A nanobody against a HEPN domain-containing protein

A helical lysine on the surface of this HEPN domain-containing protein met the starting nanobody in three ways, offering a positive charge, a greasy stem and an accessible backbone. The structures and binding changes described here were all predicted by computer, and none was measured.

Target: MRTRDVDIHKAVDYLKRAEECKNAMYRSCDEREWNASVINAVHCAIAAADAFCIWKLGIRHAGERHEDAVRLFSQTAPEDDSIRKASKHLMELLNIKSESEYGENLMKEKNAILATKHAERLFDFVQNKILK

Starting binder: DVQLVESGGGLVQPGGSLRLSCAASGDTFGLNRMGWYRQAPGKQRELVATIIKRGSTLYADSVKGRFTISRDNAKNTVYLQMNSLRPEDTAVYYCNAVLIYPGLRVKDYWGQGTLVTVSS

The two are predicted to dock like this:
């Protein structure tokens, strides 16, 4: 799997990016802009996972494969049972990203609500672990 | 397995200094991140400072400018220089190490802790 070295103090910057995407996700959802909400949910998830990998290991995923990104994230705390749930949220959001790249159809309210729940839960996991 | 042994704790007056050391031994291939956490009675453990093999560091805001983390990669040892100590720095200080084994298998190790008491 491909990774990139990142200075660990930048984990705070990646978490800030994730939080800004989370806020944009909420605003888009409130405005019934379902596609924008899903896009920001995915960006929140990617930035949050990257923040955690950078903080834990000083690296982030730099390849093209979603399975490798989830595997790197899940390996950061393999003895922590809660990371399996967080990894599942990440996988769901990366699968939505893939569907968006191939899909001919607009995202609907149901998609945005599910993406929001996954992004929230992943972000909360990271925020609660990265600062403690 | 890896063993972490902390030293350097003790009793010191406010404004004083201490230097903590933590040596890693055993199967240390893949040693990447080392750092210090602390836990005061009745509080959650919190990050104090951490440093990766490449030398990049991260400090808790409460210790910036007062504490300095450094490492000696040849000795697999991390140090925490604690200056301008305050009573609120009183805690058990734990060494932490993160190793990356082949296959990107990540494992955390923890020391037994060393007590730092800052008392007037």
């Amino acid at each position: 799997m491909r990774t990139r070295d990142v200075d660990i103090h930048k984990a705070v910057d990646y978490l800030k990016r994730a939080e800004e995407c989370k806020n944009a996700m909420y605003r888009s959802c409130d405005e019934r802009e379902w596609n924008a909400s899903v896009i920001n949910a995915v960006h929140c998830a990617i930035a949050a996972a990257d923040a955690f990998c950078i903080w834990k290991l000083g690296i982030r995923h730099a390849g093209e494969r979603h399975e490798d990104a989830v595997r790197l994230f899940s390996q950061t705390a393999p003895e922590d049972d809660s990371i399996r749930k967080a990894s599942k949220h990440l996988m769901e959001l990366l699968n939505i990203k893939s569907e968006s790249e191939y899909g001919e159809n607009l995202m609907k309210e149901k998609n945005a609500i599910l993406a929001t729940k996954h992004a929230e839960r992943l972000f909360d996991f990271v925020q609660n672990k990265i600062l403690k | 397995d890896v063993q972490l042994v902390e030293s350097g704790g003790g009793l010191v007056q406010p404004g004083g200094s201490l230097r903590l050391s933590c040596a890693a031994s055993g199967d240390t291939f893949g040693l990447n991140r080392m750092g210090w956490y602390r836990q005061a009675p009745g509080k959650q453990r919190e990050l104090v400072a951490t440093i990766i093999k490449r030398g990049s560091t991260l400090y808790a805001d409460s210790v910036k400018g007062r504490f300095t983390i450094s490492r000696d990669n040849a000795k697999n040892t991390v140090y925490l220089q604690m200056n301008s100590l305050r009573p609120e720095d009183t805690a058990v200080y734990y060494c932490n190490a993160v190793l990356i084994y082949p296959g990107l298998r990540v494992k955390d190790y923890w020391g037994q802790g060393t007590l730092v008491t800052v008392s007037s």

Residues are numbered sequentially along each chain, without an antibody scheme. That lysine, target Lys56, formed a salt bridge with binder Asp108 and also touched binder Arg33 and Val98. The binder's CDR2 loop lay along target Asp5 to His9, while CDR3 covered target Leu57. Each step made substitutions in the baseline, the best binder up to that point.

Ile52→Asn + Lys53→Ser + Ile100→Leu was computed to be strongly unfavorable. Binder Ile52 had rested against target Ile8 and binder Ile100 against target Leu57, while position 53 had no consistent partner. Disturbing two hydrophobic contacts may have been costly, but the variant could not be placed reliably on the target.

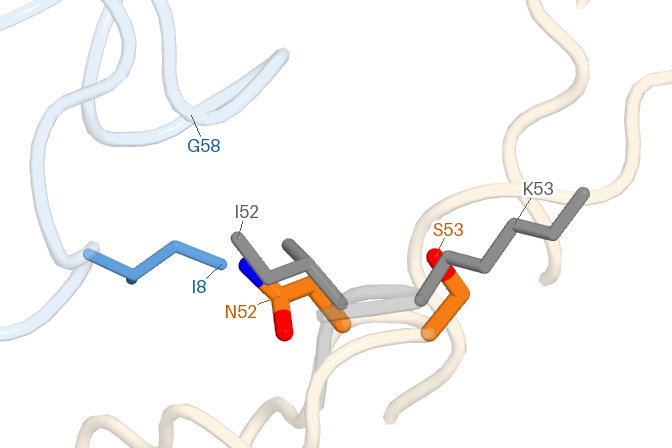
Ile52→Asn + Lys53→Ser near target Ile8 and Gly58, with old side chains gray, new ones orange and target residues blue. Throughout, dashed lines are the polar contacts of just the one model drawn; a bond that most other predictions lack is treated as absent in the text.

With Ser56→Arg + Leu58→Tyr, predicted affinity decreased sharply. In CDR2, Ser56 had hydrogen-bonded to the backbone of target Ile8, and Leu58 had touched target Ile8 and His9. No dependable complex emerged, perhaps because arginine was too bulky so near the target backbone.

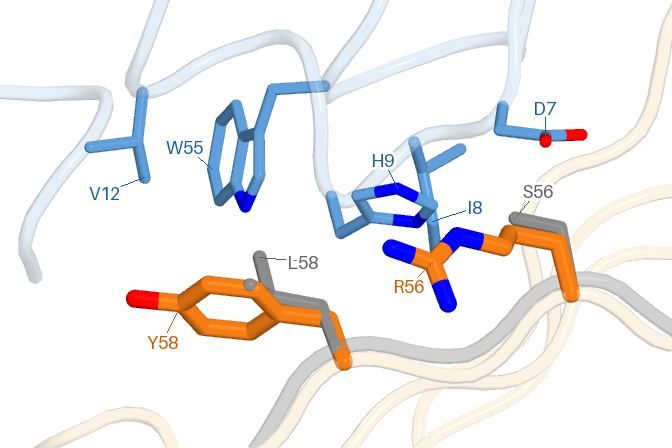
Ser56→Arg + Leu58→Tyr overlaid on the earlier pose, beside target Asp7, Ile8, His9 and Trp55.

Predicted affinity increased with Ile52→Asp + Leu58→Phe + Leu104→Tyr, which became the baseline. Binder Asp52 stayed against target Ile8 and added a hydrogen bond to its backbone, despite the like charge of target Asp7 nearby. Binder Phe58 spread across target Ile8, Val12, Trp55 and Ile130.

In CDR3, Leu104 had reached only target Met1, whereas tyrosine also met Thr3, Ile59 and Leu72 and hydrogen-bonded to Thr3. Binder Arg33 and Leu47 gained contacts with target Trp55 too. The broad rings plausibly covered these largely hydrophobic patches better than leucine, though no substitution could be credited alone.

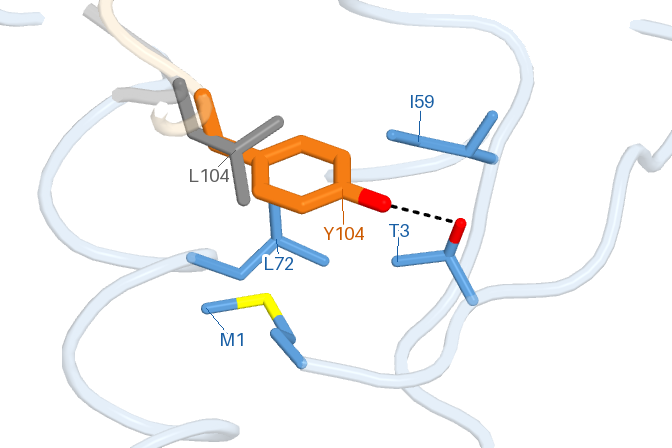
Leu104→Tyr among target Met1, Thr3, Ile59 and Leu72.

Asp52→Glu + Thr57→Lys brought a large decrease in predicted affinity and left the binding geometry uncertain. Binder Thr57 had only grazed the target, so suspicion fell more on glutamate, whose extra carbon could have spoiled the hydrogen bond to target Ile8.

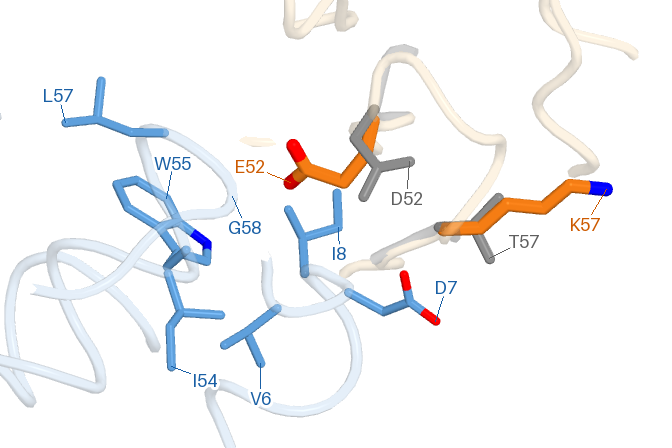
Asp52→Glu + Thr57→Lys on the earlier pose, near target Asp7, Ile8 and Trp55.

Arg54→Glu + Ser56→Val was computed to be highly unfavorable. Binder Arg54 had formed salt bridges with target Asp5 and Asp7, and binder Ser56 had bonded to the backbone of target Ile8 and His9. The new contacts were unresolved, but glutamate would probably repel those aspartates, and valine has no hydroxyl to offer.

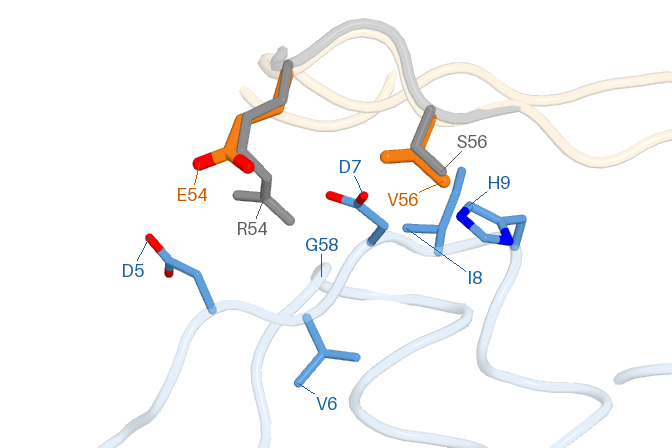
Arg54→Glu + Ser56→Val on the earlier pose, along target Asp5 to His9.

Predicted affinity decreased steeply for Arg33→Lys + Asp52→Glu + Ser56→Lys. Arg33, in CDR1, had leaned on target Lys56 and bonded to the backbone of Trp55. All three replaced residues had hydrogen-bonded to target backbone, which likely demands a particular reach, though no trustworthy structure showed what followed.

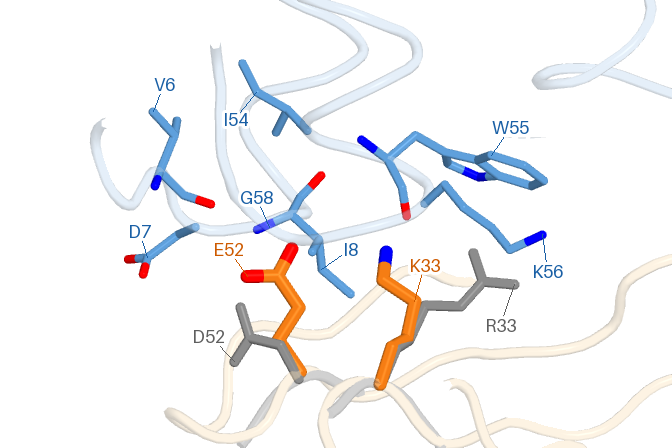
Arg33→Lys + Asp52→Glu on the earlier pose, with target Asp7, Ile8, Trp55 and Lys56.

Ile51→Ala + Asp52→Gly was computed to be very unfavorable, with no settled placement. Binder Ile51 had scarcely met target Ile8 but may have supported CDR2. Glycine removed the side chain that held that same target residue and could have loosened the loop.

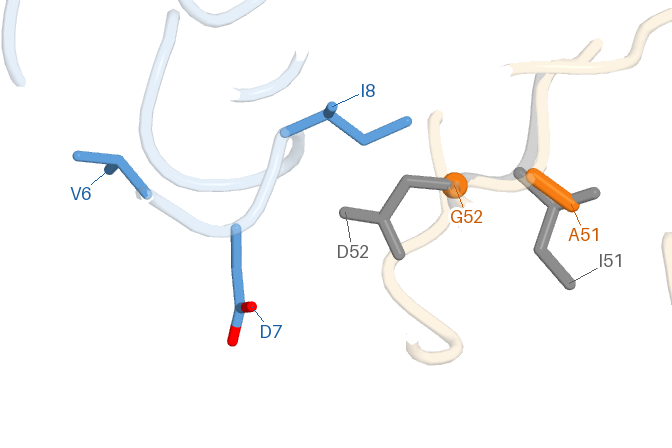
Ile51→Ala + Asp52→Gly on the earlier pose, beside target Val6, Asp7 and Ile8.

After Asp52→Pro + Ile100→Val, predicted affinity decreased greatly. Valine still touched target Leu57, but proline lost the hydrogen bond and most contact with target Ile8. The binder shifted, and its Arg54 and Ser56 let go of target Asp7. New contacts from binder Tyr37 to target Ile130 and Lys132 apparently could not make up for this.

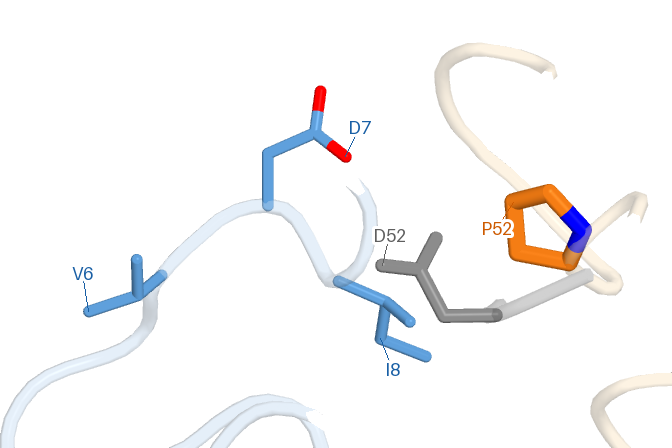
Asp52→Pro beside target Val6, Asp7 and Ile8.

Thr57→Ala + Val106→Thr was computed to be favorable, and both were carried forward. Position 57 stayed peripheral. Binder Val106 had lain against target Leu57 and Gln75, with a backbone hydrogen bond to the latter. Threonine instead met target Lys56 and Leu57 and bonded twice to the backbone of Thr76.

Threonine resembles valine in shape but adds a hydroxyl, a plausible source of the gain. However, the whole binder also moved: its Arg33 came against target Ile8 and Trp55, and its Asp52 lost both the backbone bond and the close approach to target Asp7.

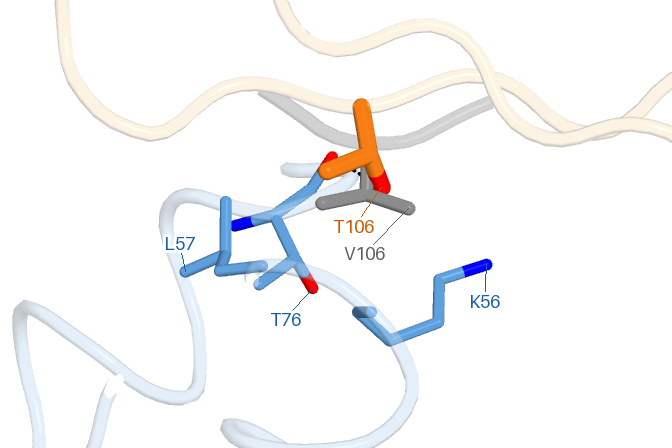
Val106→Thr near target Lys56, Leu57 and Thr76, with the old binder overlaid on the new pose.

Arg105→Lys + Asp108→Glu decreased predicted affinity. Glutamate kept the salt bridge to target Lys56. Binder Arg105 had rested on target Pro78, whereas lysine here only brushed Gln75 and Thr76, and binder Arg45 lost its packing against target Lys132. Either the lost packing or the longer acid could have been responsible.

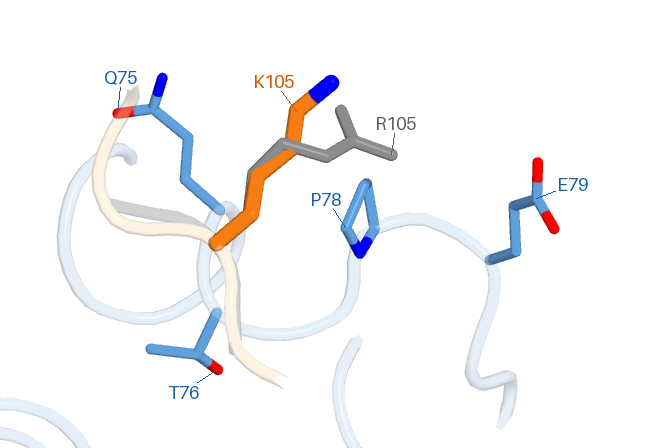
Arg105→Lys near target Gln75, Thr76, Pro78 and Glu79.

Gly103→Asp + Tyr104→Leu + Thr106→Ile was computed to be strongly unfavorable, yielding no credible arrangement. Binder Gly103 had made little contact, but Tyr104 had covered target Leu57, Ile59 and Leu72. CDR3 gave up a flexible glycine, a ring and a hydroxyl together, and any of them might have mattered.

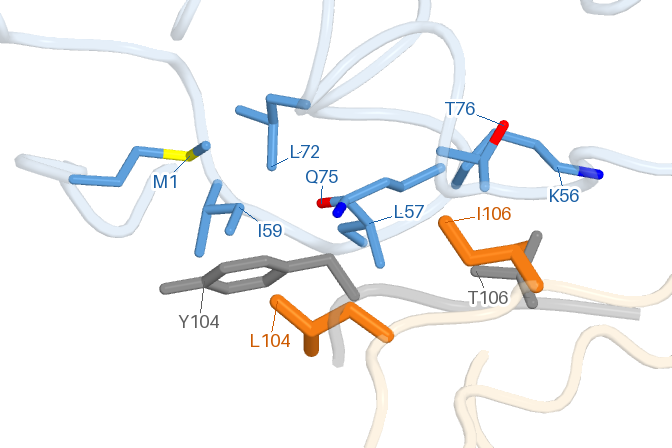
Tyr104→Leu + Thr106→Ile on the earlier pose, with target Leu57, Ile59, Leu72 and Thr76.

A large decrease in predicted affinity followed Ile100→Val + Arg105→Pro + Thr106→Ile. The replaced residues had touched target Leu57, Pro78 and Thr76, and their successors could not be positioned with confidence. Proline may have distorted CDR3, while isoleucine could not supply threonine's side-chain hydrogen bond.

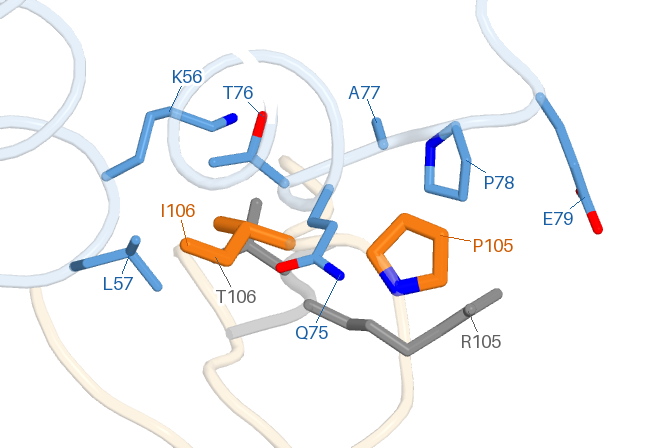
Arg105→Pro + Thr106→Ile on the earlier pose, near target Lys56, Leu57, Thr76 and Pro78.

For Asp52→Asn + Thr106→Met + Asp108→Leu, predicted affinity decreased sharply. There was no reliable complex to inspect, but the two hydrophobic replacements could make neither the hydroxyl bond to target Thr76 nor the salt bridge to target Lys56.

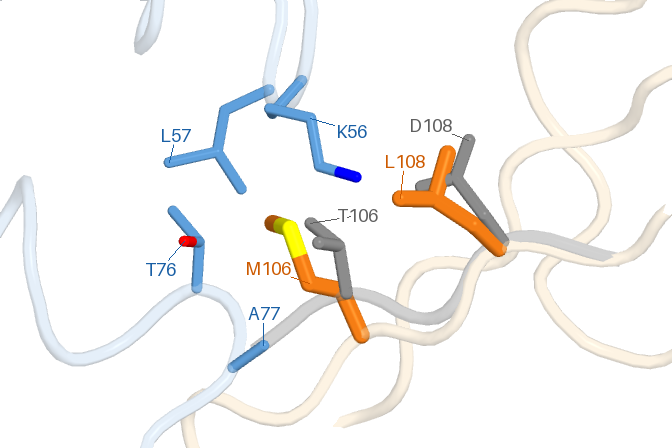
Thr106→Met + Asp108→Leu on the earlier pose, beside target Lys56, Leu57 and Thr76.

Tyr104→Leu + Arg105→Glu + Thr106→Ile was computed to be highly unfavorable, and its contacts remained uncertain. The binder again lost the ring facing target Ile59 and Leu72 and the hydroxyl facing Thr76. The charge reversal beside target Pro78 may also have brought repulsion from neighboring Glu79.

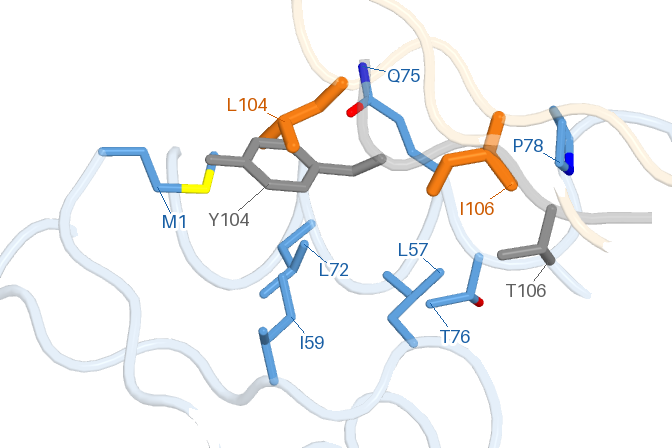
Tyr104→Leu + Thr106→Ile with target Leu57, Ile59, Leu72 and Thr76.

Predicted affinity decreased greatly with Asp52→Asn + Ile100→Gln + Thr106→Ile, which found no clear binding mode. Glutamine put a polar group where isoleucine had met target Leu57. Every variant carrying Ile106 had fared badly, which suggested a poor fit, although it was never tested alone.

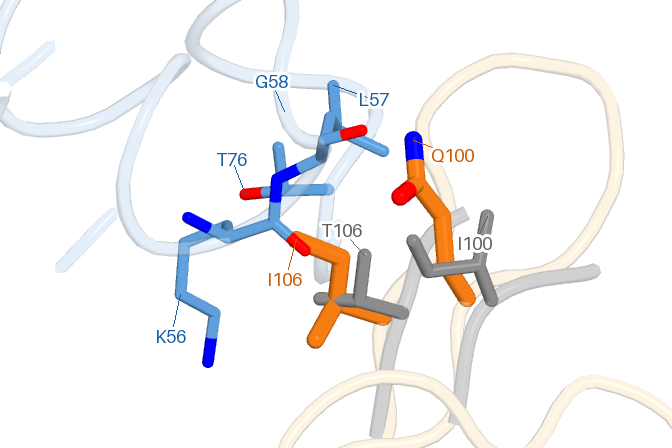
Ile100→Gln + Thr106→Ile on the earlier pose, near target Lys56, Leu57 and Thr76.

Asp52→Ile + Ile100→Val + Tyr104→Leu was computed to be very unfavorable. Positions 52 and 100 kept their target partners, Ile8 and Leu57. Leucine at 104 held target Ile59 and Leu72 but lost Leu57, and binder Gln44 stopped packing against target Lys132. These modest differences did not explain so large a drop.

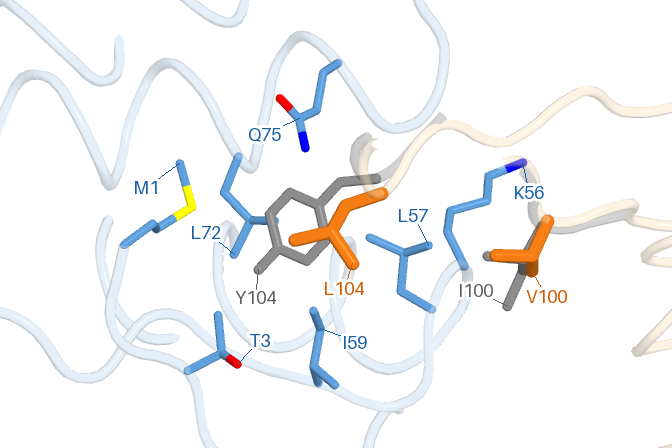
Ile100→Val + Tyr104→Leu among target Met1, Leu57, Ile59 and Leu72.

With Thr50→Met + Arg105→Lys + Thr106→Ser, predicted affinity increased, giving a new baseline. Methionine in CDR2 kept the contact with target Trp55 and may have suited its ring better. Serine no longer touched target Leu57 but preserved both bonds to Thr76, suggesting that the hydroxyl mattered more than bulk.

This time binder Lys105 stayed on target Pro78, so lysine was tolerable in this setting. Binder Asp52 also regained its bond to target Ile8, again close to Asp7. The three substitutions' shares in the gain could not be separated.

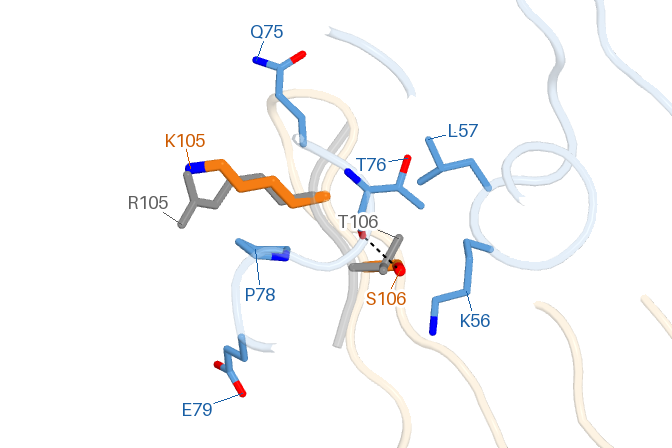
Arg105→Lys + Thr106→Ser near target Lys56, Thr76 and Pro78.

That design was the best overall, with predicted affinity far above the start. It carried Thr50→Met + Ile52→Asp + Thr57→Ala + Leu58→Phe + Leu104→Tyr + Arg105→Lys + Val106→Ser.

Final binder: DVQLVESGGGLVQPGGSLRLSCAASGDTFGLNRMGWYRQAPGKQRELVAMIDKRGSAFYADSVKGRFTISRDNAKNTVYLQMNSLRPEDTAVYYCNAVLIYPGYKSKDYWGQGTLVTVSS

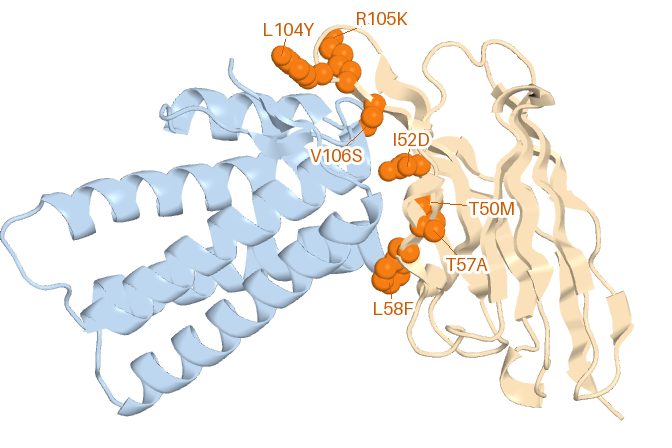
The final complex, with the target pale blue, the binder pale orange and side chains that differ from the start as orange spheres.

Against this target, the predictions favored hydrophobic cover combined with short polar side chains that reach exposed backbone. The cover came from binder Phe58 on target His9 and Val12, binder Tyr104 on the patch around target Ile59 and Leu72, binder Met50 on target Trp55, and binder Ile100 on target Leu57. The backbone bonds came from aspartate at 52 to target Ile8 and serine or threonine at 106 to target Thr76, with binder Ser56 fitting close by target Asp7 and His9.

The favored design also kept binder Arg33 on target Trp55, salt bridges from binder Arg54 and Asp108 to target Asp7 and Lys56, and framework Tyr37, Gln44, Arg45 and Leu47 around the target's C-terminal end. Although substitutions always came in groups, the predictions argued against lengthening or removing the side chain at 52, putting bulky or nonpolar residues at 56 or 106, giving up the ring at 104, and breaking either salt bridge.